Nanobody mutations at a helical face of a Flavobacteriaceae HRDC domain-containing protein

The target, an HRDC domain-containing protein from Flavobacteriaceae: LQQPGSFMMTEDHIYEVGGSDSIVSAGRSGGTDENLVKILKELRKNVAKKRGLAPYLVFQDPSLEDMALKYPVTIEELGNIHGVGEGKAKKYGQEFIDTISRYVEENDITR

The starting nanobody: DVQLVESGGGLVQPGGSLRLSCAASESISGIYFMAWYRQGPGEQRELVAVIFKQGLTVYADSVKGRFTISRDNAKNMVYLLMSNLRPEDTAVYYCNRLRGRPWGQGTQVTVSS

Predicted structure:
């Protein structure tokens, strides 16, 4: 690999990043994981639809971006995310931490 | 280590449809995210679609409403049904676990203008 290291990978969004190359690590140099942001935005839309809410009433975009930076995997950690408190974390958060946990596990993300 | 082989690419006219297939060497039933990516000439590889184990799907804005990702865990297959294709969809398409490695050879899709 001319690039042990994401995704554009973004890398463009990966662990250490290559491939035609510029597969990038998750959060390039501390940046937000844009692939995870996309996933969380669609999850938010799905959760909001189930509950009859506008998506921003579940979580606002800055909160999802912070999740894609910090990778919370518990309700407690989610409650510490920007714009998310204990109440929202308990009320809406389970699907988000399940999704983030699996994302972290399957992509070998270091938190 | 799951081996993934993409197929189904080809030359298609604008407005046409194509179905890409991704055959996995091992069971994918336990893999939470499967995805299609694409890479156009001189571009970085971009995420096109993701499908969760339980069936929720996520799409890039550029393909919403035109592309459909699906998975058949019993056959160890992932599919991308592409409709209303446009010249800007021209790319090598890759199947993978979300952000997985290594990448396969991909399958070329060319939409003639």
């Amino acid at each position: 690999l001319q690039q042990p290291g994401s995704f554009m990978m973004t890398e463009d969004h990966i662990y250490e990043v290559g491939g035609s190359d510029s597969i990038v690590s998750a959060g390039r140099s501390g940046g937000t994981d844009e692939n995870l942001v996309k996933i969380l935005k669609e999850l938010r839309k799905n959760v909001a639809k189930k509950r009859g809410l506008a998506p921003y009433l579940v979580f606002q975009d800055p909160s999802l971006e912070d999740m894609a930076l910090k990778y919370p995997v518990t309700i407690e950690e989610l409650g510490n995310i920007h714009g998310v408190g204990e109440g929202k974390a308990k009320k809406y958060g389970q699907e988000f931490i399940d999704t983030i946990s699996r994302y972290v596990e399957e992509n070998d993300i270091t938190r | 280590d799951v081996q993934l082989v993409e197929s189904g690419g080809g030359l298609v006219q604008p407005g046409g449809s194509l179905r890409l297939s991704c055959a996995a060497s091992e069971s994918i039933s336990g893999i939470y995210f499967m995805a299609w990516y694409r890479q156009g000439p001189g571009e970085q590889r971009e995420l096109v679609a993701v499908i969760f184990k339980q069936g929720l799907t996520v799409y890039a804005d550029s393909v919403k409403g035109r592309f459909t990702i699906s998975r058949d865990n019993a056959k160890n297959m992932v599919y991308l049904l592409m409709s209303n294709l446009r010249p800007e969809d021209t790319a090598v398409y890759y199947c993978n676990r979300l952000r997985g490695r290594p990448w396969g050879q991909g399958t070329q899709v060319t939409v003639s203008s």

The site is a helical surface where the target's I39, L43 and Y103 lie among polar and charged residues, including K38, E42, N46, T99, R102, E106 and N107. Numbering runs sequentially along each chain, with no antibody scheme. All structures and effects here are computed, not measured. Mutations are always in the nanobody, and the parent sequence is the best design up to that point.

Relative to the starting sequence, F33E is predicted to make the interaction much weaker. F33, in CDR1, rests against the target's I39, T99, R102 and Y103, and its backbone hydrogen-bonds to E106. The mutant has no reliable placement on the target, probably because a carboxylate is a poor substitute for a ring on this partly hydrophobic patch.

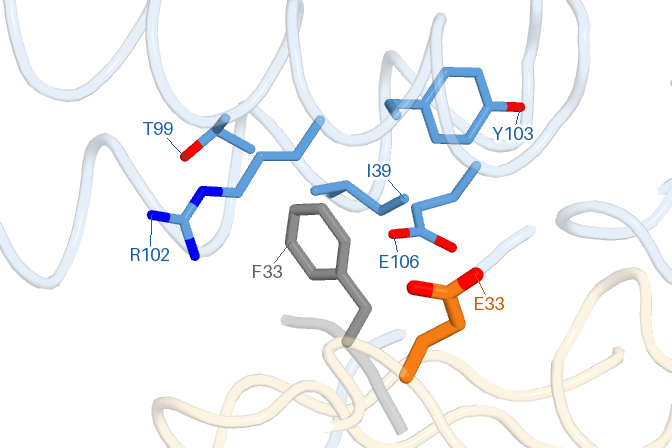
F33E beside target I39, T99, R102, Y103 and E106, with the old side chain gray, the new one orange and target residues blue. Dashes in these pictures mark polar contacts in a single prediction; some don't hold up in repeat predictions, and the text doesn't count them.

The predicted binding call for F33L is a loss. Leucine keeps the hydrophobic character, yet this complex is also too uncertain to read. The patch seems to need the broad, flat surface of a ring.

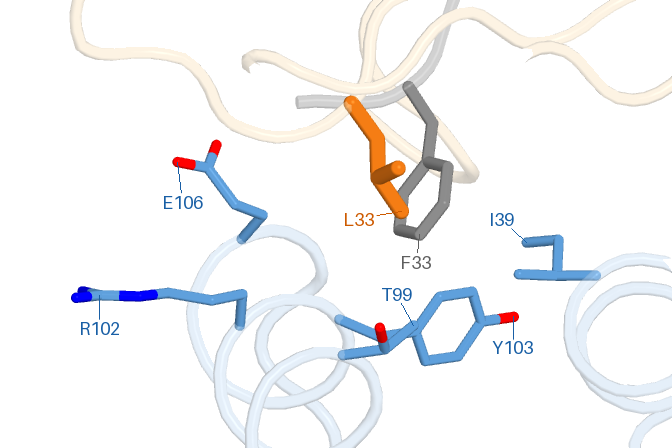
F33L with target I39, T99, R102, Y103 and E106.

The G30S+Y32K mutant is expected to bind far worse than the parent sequence. In CDR1, G30 only grazes the target's E106, while Y32 lies against R102 and E106 and bonds to the latter through its backbone. No dependable binding mode emerges. Placing a lysine beside target R102 could be unfavorable, but the two mutations cannot be separated.

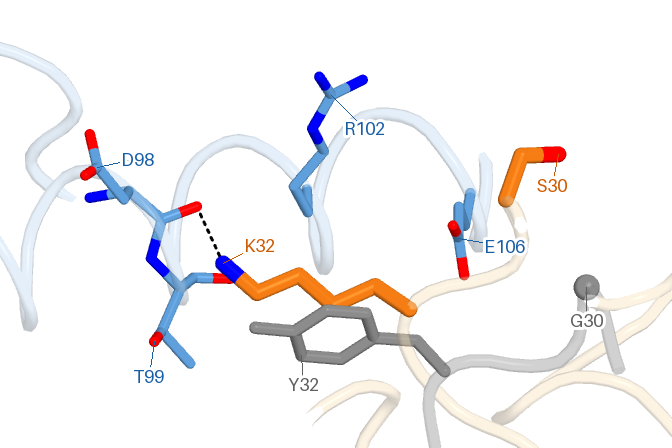
G30S+Y32K with target D98, T99, R102 and E106.

F52L is predicted to make the interaction much stronger. In CDR2, F52 contacts the target's I39 and T99, whereas leucine keeps only I39. The nanobody resettles, its G30 backbone gaining a hydrogen bond to target R102 and its L56 reaching target E42. I infer that the smaller side chain lets the surrounding residues seat better. This becomes the parent sequence.

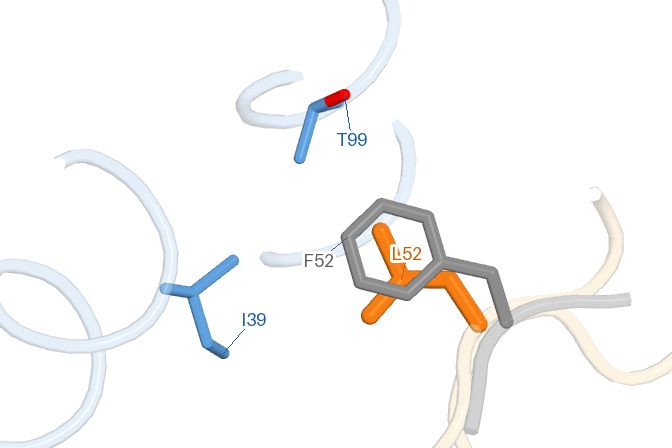
F52L with target I39 and T99.

For G30S+F33Y, the computed result is a loss in binding. S30 keeps the backbone bond to target R102. Y33 retains the contacts with target I39, R102, Y103 and E106, but exchanges packing against T99 for a hydrogen bond to its backbone. The hydroxyl may crowd the patch, though the serine could also be responsible.

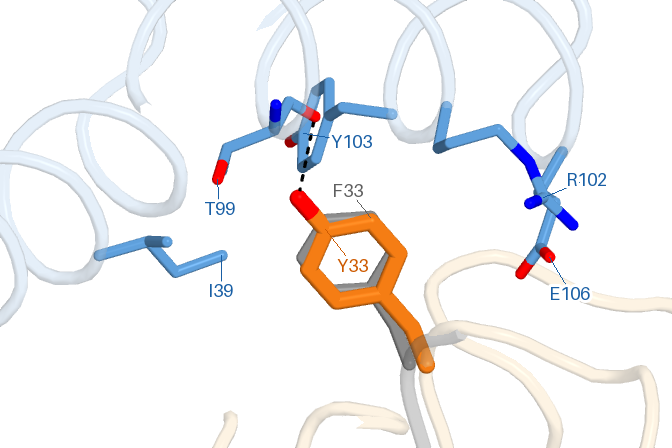
F33Y with target I39, T99, R102, Y103 and E106.

K53L+Q54N is modelled as a better binder than the parent sequence. Neither CDR2 position makes a lasting contact with the target, before or after. The nanobody's placement changes, but the contacts do not explain the gain, and neither mutation can be credited alone. Both are carried forward.

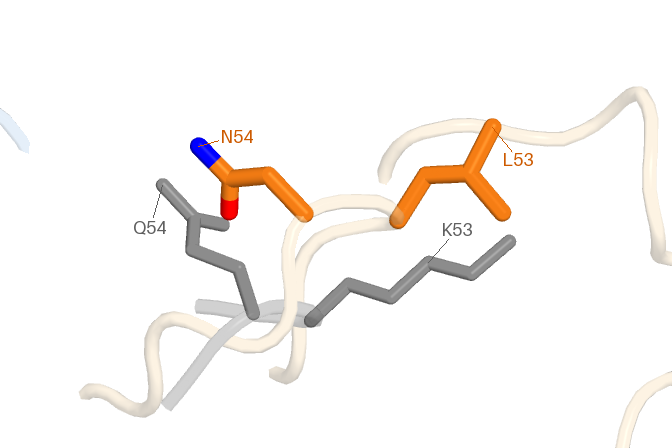
K53L+Q54N, with no target residue near enough to be drawn.

Relative to this parent sequence, G30A+I31L weakens the predicted interaction. A30 preserves the backbone bond to target R102, and L31 brushes target E106 just as I31 does. The nanobody moves, but these contacts offer no clear reason for the loss.

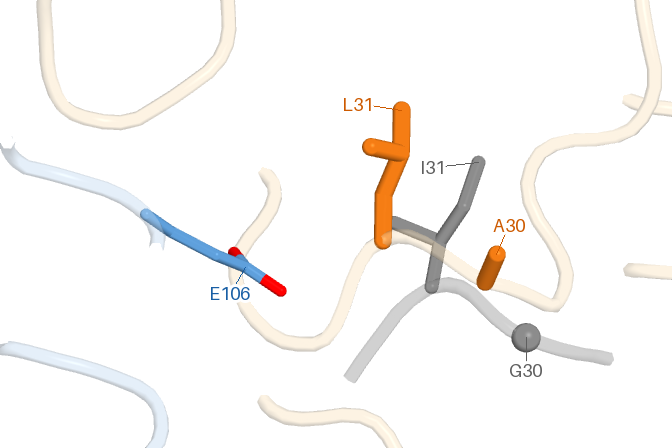
G30A+I31L with target E106.

The predicted call for Y32W+L56Y is a loss. W32 reproduces the tyrosine's contacts with target R102 and E106. In CDR2, L56 lies against the target's E42, L43 and N46; tyrosine gives up E42 and adds hydrogen bonds to K50 and E95. The nanobody's G30 also loses its bond to target R102. The larger rings may displace the loops at a cost the new bonds do not repay, though I cannot apportion the effect.

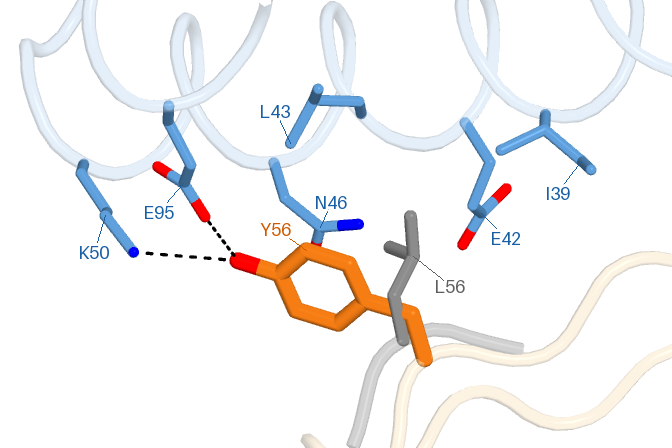
L56Y with target I39, E42, L43, N46, K50 and E95.

The L52F mutant, which restores the original residue, is expected to bind far worse. In the parent sequence L52 only skims the target's I39 and T99. Phenylalanine presses more fully on I39, but the nanobody shifts and its L56 leaves target E42. Extra bulk here seems to compromise the fit nearby.

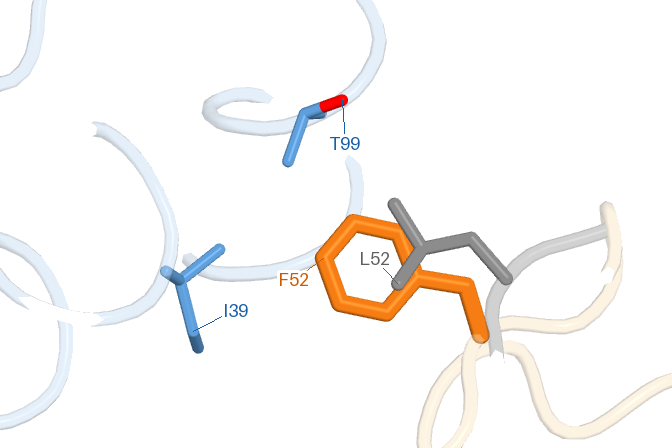
L52F with target I39 and T99.

V58Y leaves the predicted interaction about as strong as before. V58, in CDR2, touches the target's K38, I39 and E42, and tyrosine keeps K38 and E42 while losing I39. A ring lying along those long side chains may make up the difference. The parent sequence keeps valine.

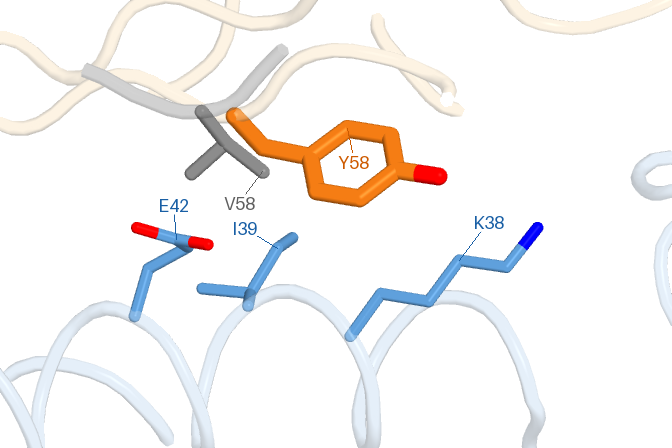
V58Y with target K38, I39 and E42.

The computed outcome for L56F is a large loss in binding. Phenylalanine meets the same target residues as leucine, E42, L43 and N46, but the nanobody is repositioned. Its R99 gains a salt bridge to target D33, while its G30 loses the bond to target R102. That bond also disappears in the mutant containing L56Y, suggesting that a ring at 56 disturbs the seating of CDR1.

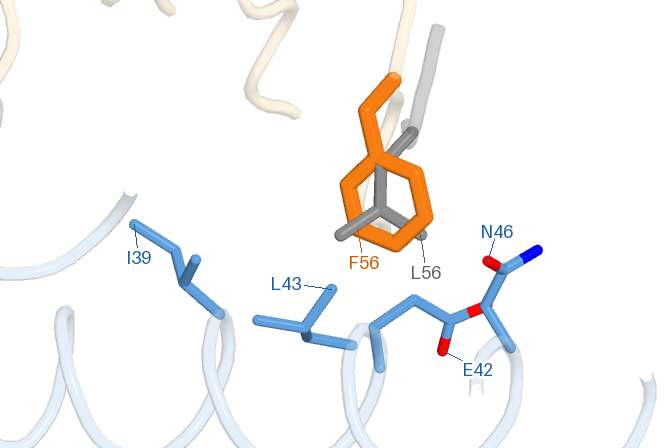
L56F with target I39, E42, L43 and N46.

R99H is modelled as about as good a binder as the parent sequence. Both side chains at this CDR3 position rest against target N107, and the nanobody's framework Q44 picks up a contact with target S20. The arginine's charge appears dispensable, but the mutation is not kept.

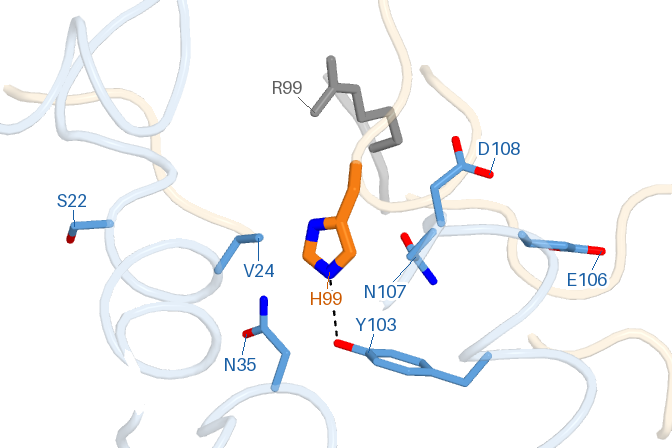
R99H with target S22, V24, N35, Y103, E106, N107 and D108.

Relative to the parent sequence, L98W makes the predicted interaction much weaker. L98, in CDR3, contacts target Y103. Tryptophan extends this to V24, N35, I39 and N107, hydrogen-bonding to the last, and the nanobody's D61 gains a salt bridge to target K38. However, its F33 comes away from target T99. The bulky indole probably forces a poorer overall fit despite the added contacts.

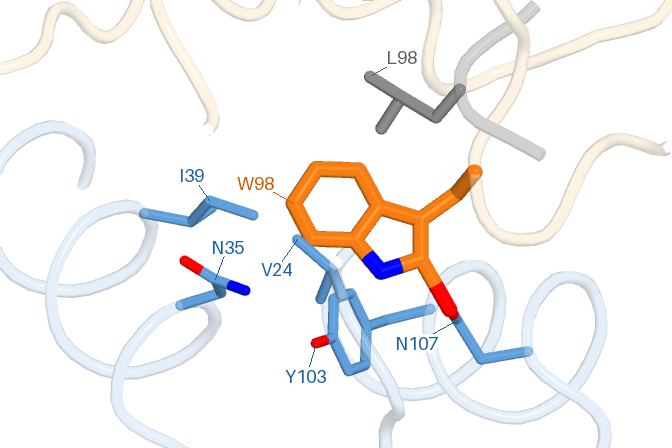
L98W with target V24, N35, I39, Y103 and N107.

The predicted binding call for I31L alone is a large loss. Either residue makes only glancing contact with target E106, so direct interactions do not account for it. Isoleucine's branching close to the backbone may help shape CDR1. The loss is milder when G30A accompanies it, so that alanine may partly compensate.

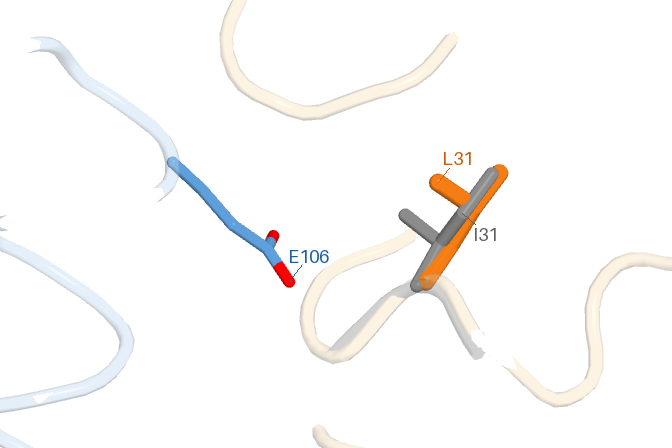
I31L with target E106.

The R99G mutant is expected to bind better than the parent sequence. Removing the side chain leaves little of the contact with target N107, but the nanobody adjusts and its R97 gains a hydrogen bond to the backbone of target E106. Since histidine brings no improvement, the benefit probably comes from glycine's small size or flexibility more than from losing the charge. R99G joins the parent sequence.

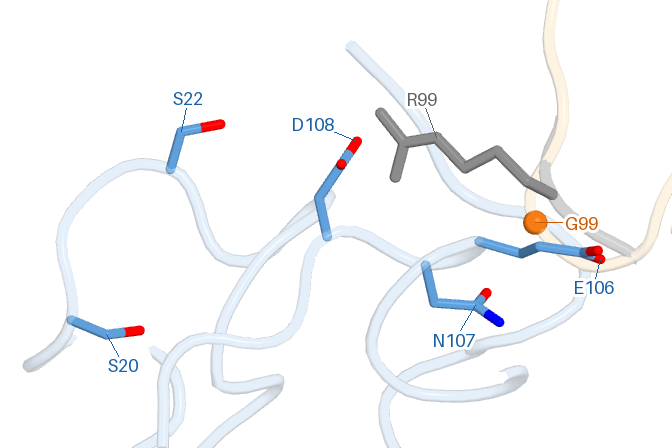
R99G with target S20, S22, E106, N107 and D108.

On this background, L52F is predicted to make the interaction much weaker. Leucine's light touch on target I39 and T99 again gives way to firmer packing on I39, and the nanobody's L56 again loses target E42. The preference for leucine thus survives the change in CDR3.

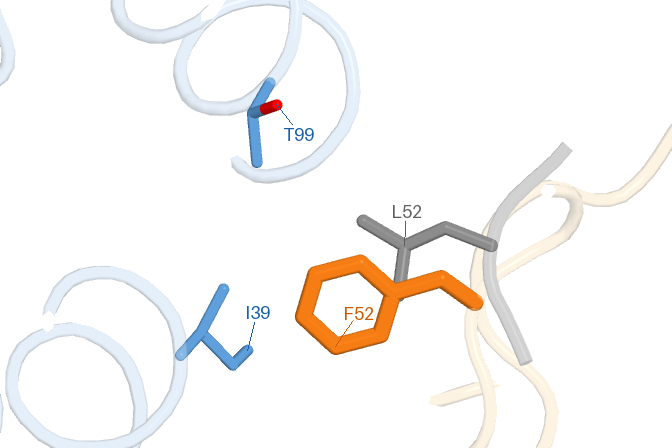
L52F with target I39 and T99.

For R101W, the computed result is essentially no change in binding. Neither arginine nor tryptophan at this CDR3 position engages the target consistently, which probably explains the tolerance. The parent sequence keeps arginine.

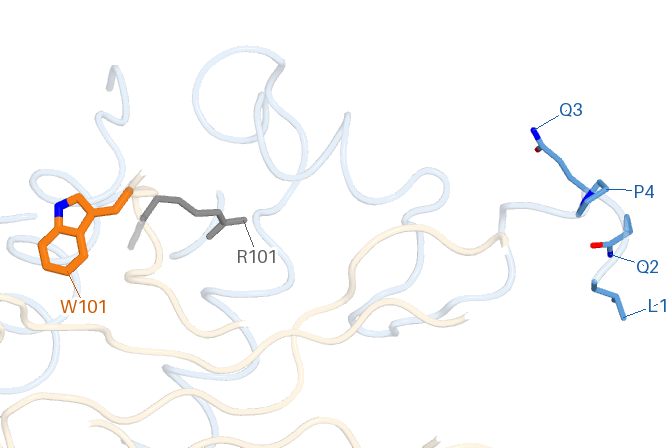
R101W with target L1, Q2, Q3 and P4.

L56D is modelled as a far worse binder than the parent sequence. Leucine's packing against the target's E42, L43 and N46 is replaced by a hydrogen bond to N46. Aspartate likely suffers both from uncovering L43 and from bringing negative charge near E42. Together with the aromatic mutants, this points to a need for a medium-sized aliphatic residue.

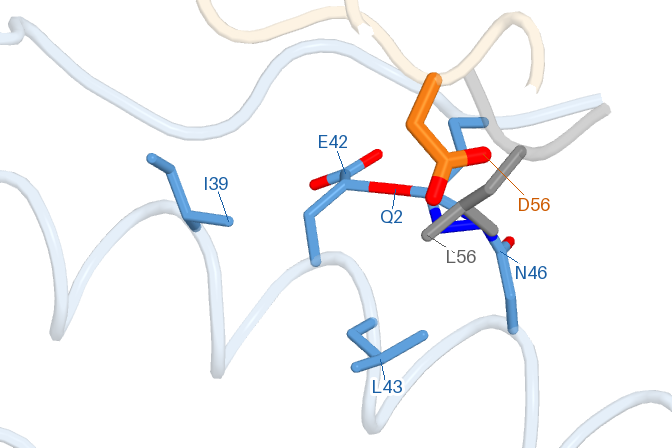
L56D with target Q2, I39, E42, L43 and N46.

The best design overall carries F52L+K53L+Q54N+R99G. It has a confidently modelled interface and is predicted to bind far better than the starting nanobody.

Its sequence: DVQLVESGGGLVQPGGSLRLSCAASESISGIYFMAWYRQGPGEQRELVAVILLNGLTVYADSVKGRFTISRDNAKNMVYLLMSNLRPEDTAVYYCNRLGGRPWGQGTQVTVSS

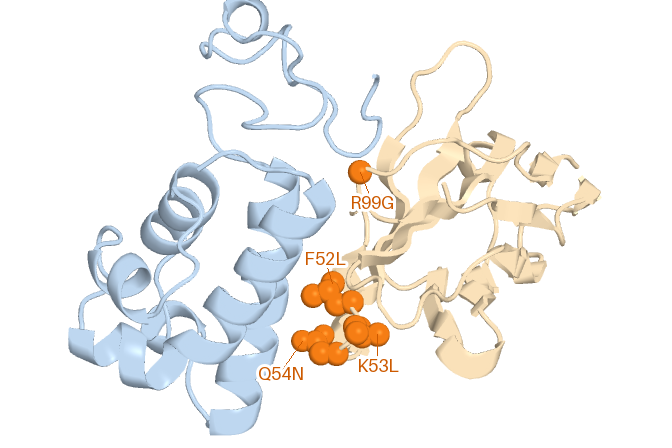
The final complex, with the target pale blue, the nanobody pale orange and the side chains that differ from the start as orange spheres.

The predictions favor a binder that covers the target's I39, T99, R102 and Y103 with phenylalanine at 33, lays Y32 against R102, and holds R102 and E106 through backbone hydrogen bonds from positions 30, 32 and 33. Isoleucine is preferred at 31. Leucine suits 56, against target E42, L43 and N46, and 98, against target Y103, while 58 accepts valine or tyrosine beside target K38 and E42. Leucine at 52 and glycine at 99 are favored, apparently because they let their neighbors settle, including the nanobody's R97 at the backbone of target E106. The L53 and N54 pair helps for reasons the contacts do not reveal.

The predictions argue against acidic residues at 33 or 56, leucine at 31 or 33, and large rings at 52, 56 or 98. On this surface, an added contact or salt bridge can come with weaker predicted binding, so a side chain is best judged by how the whole interface fits around it.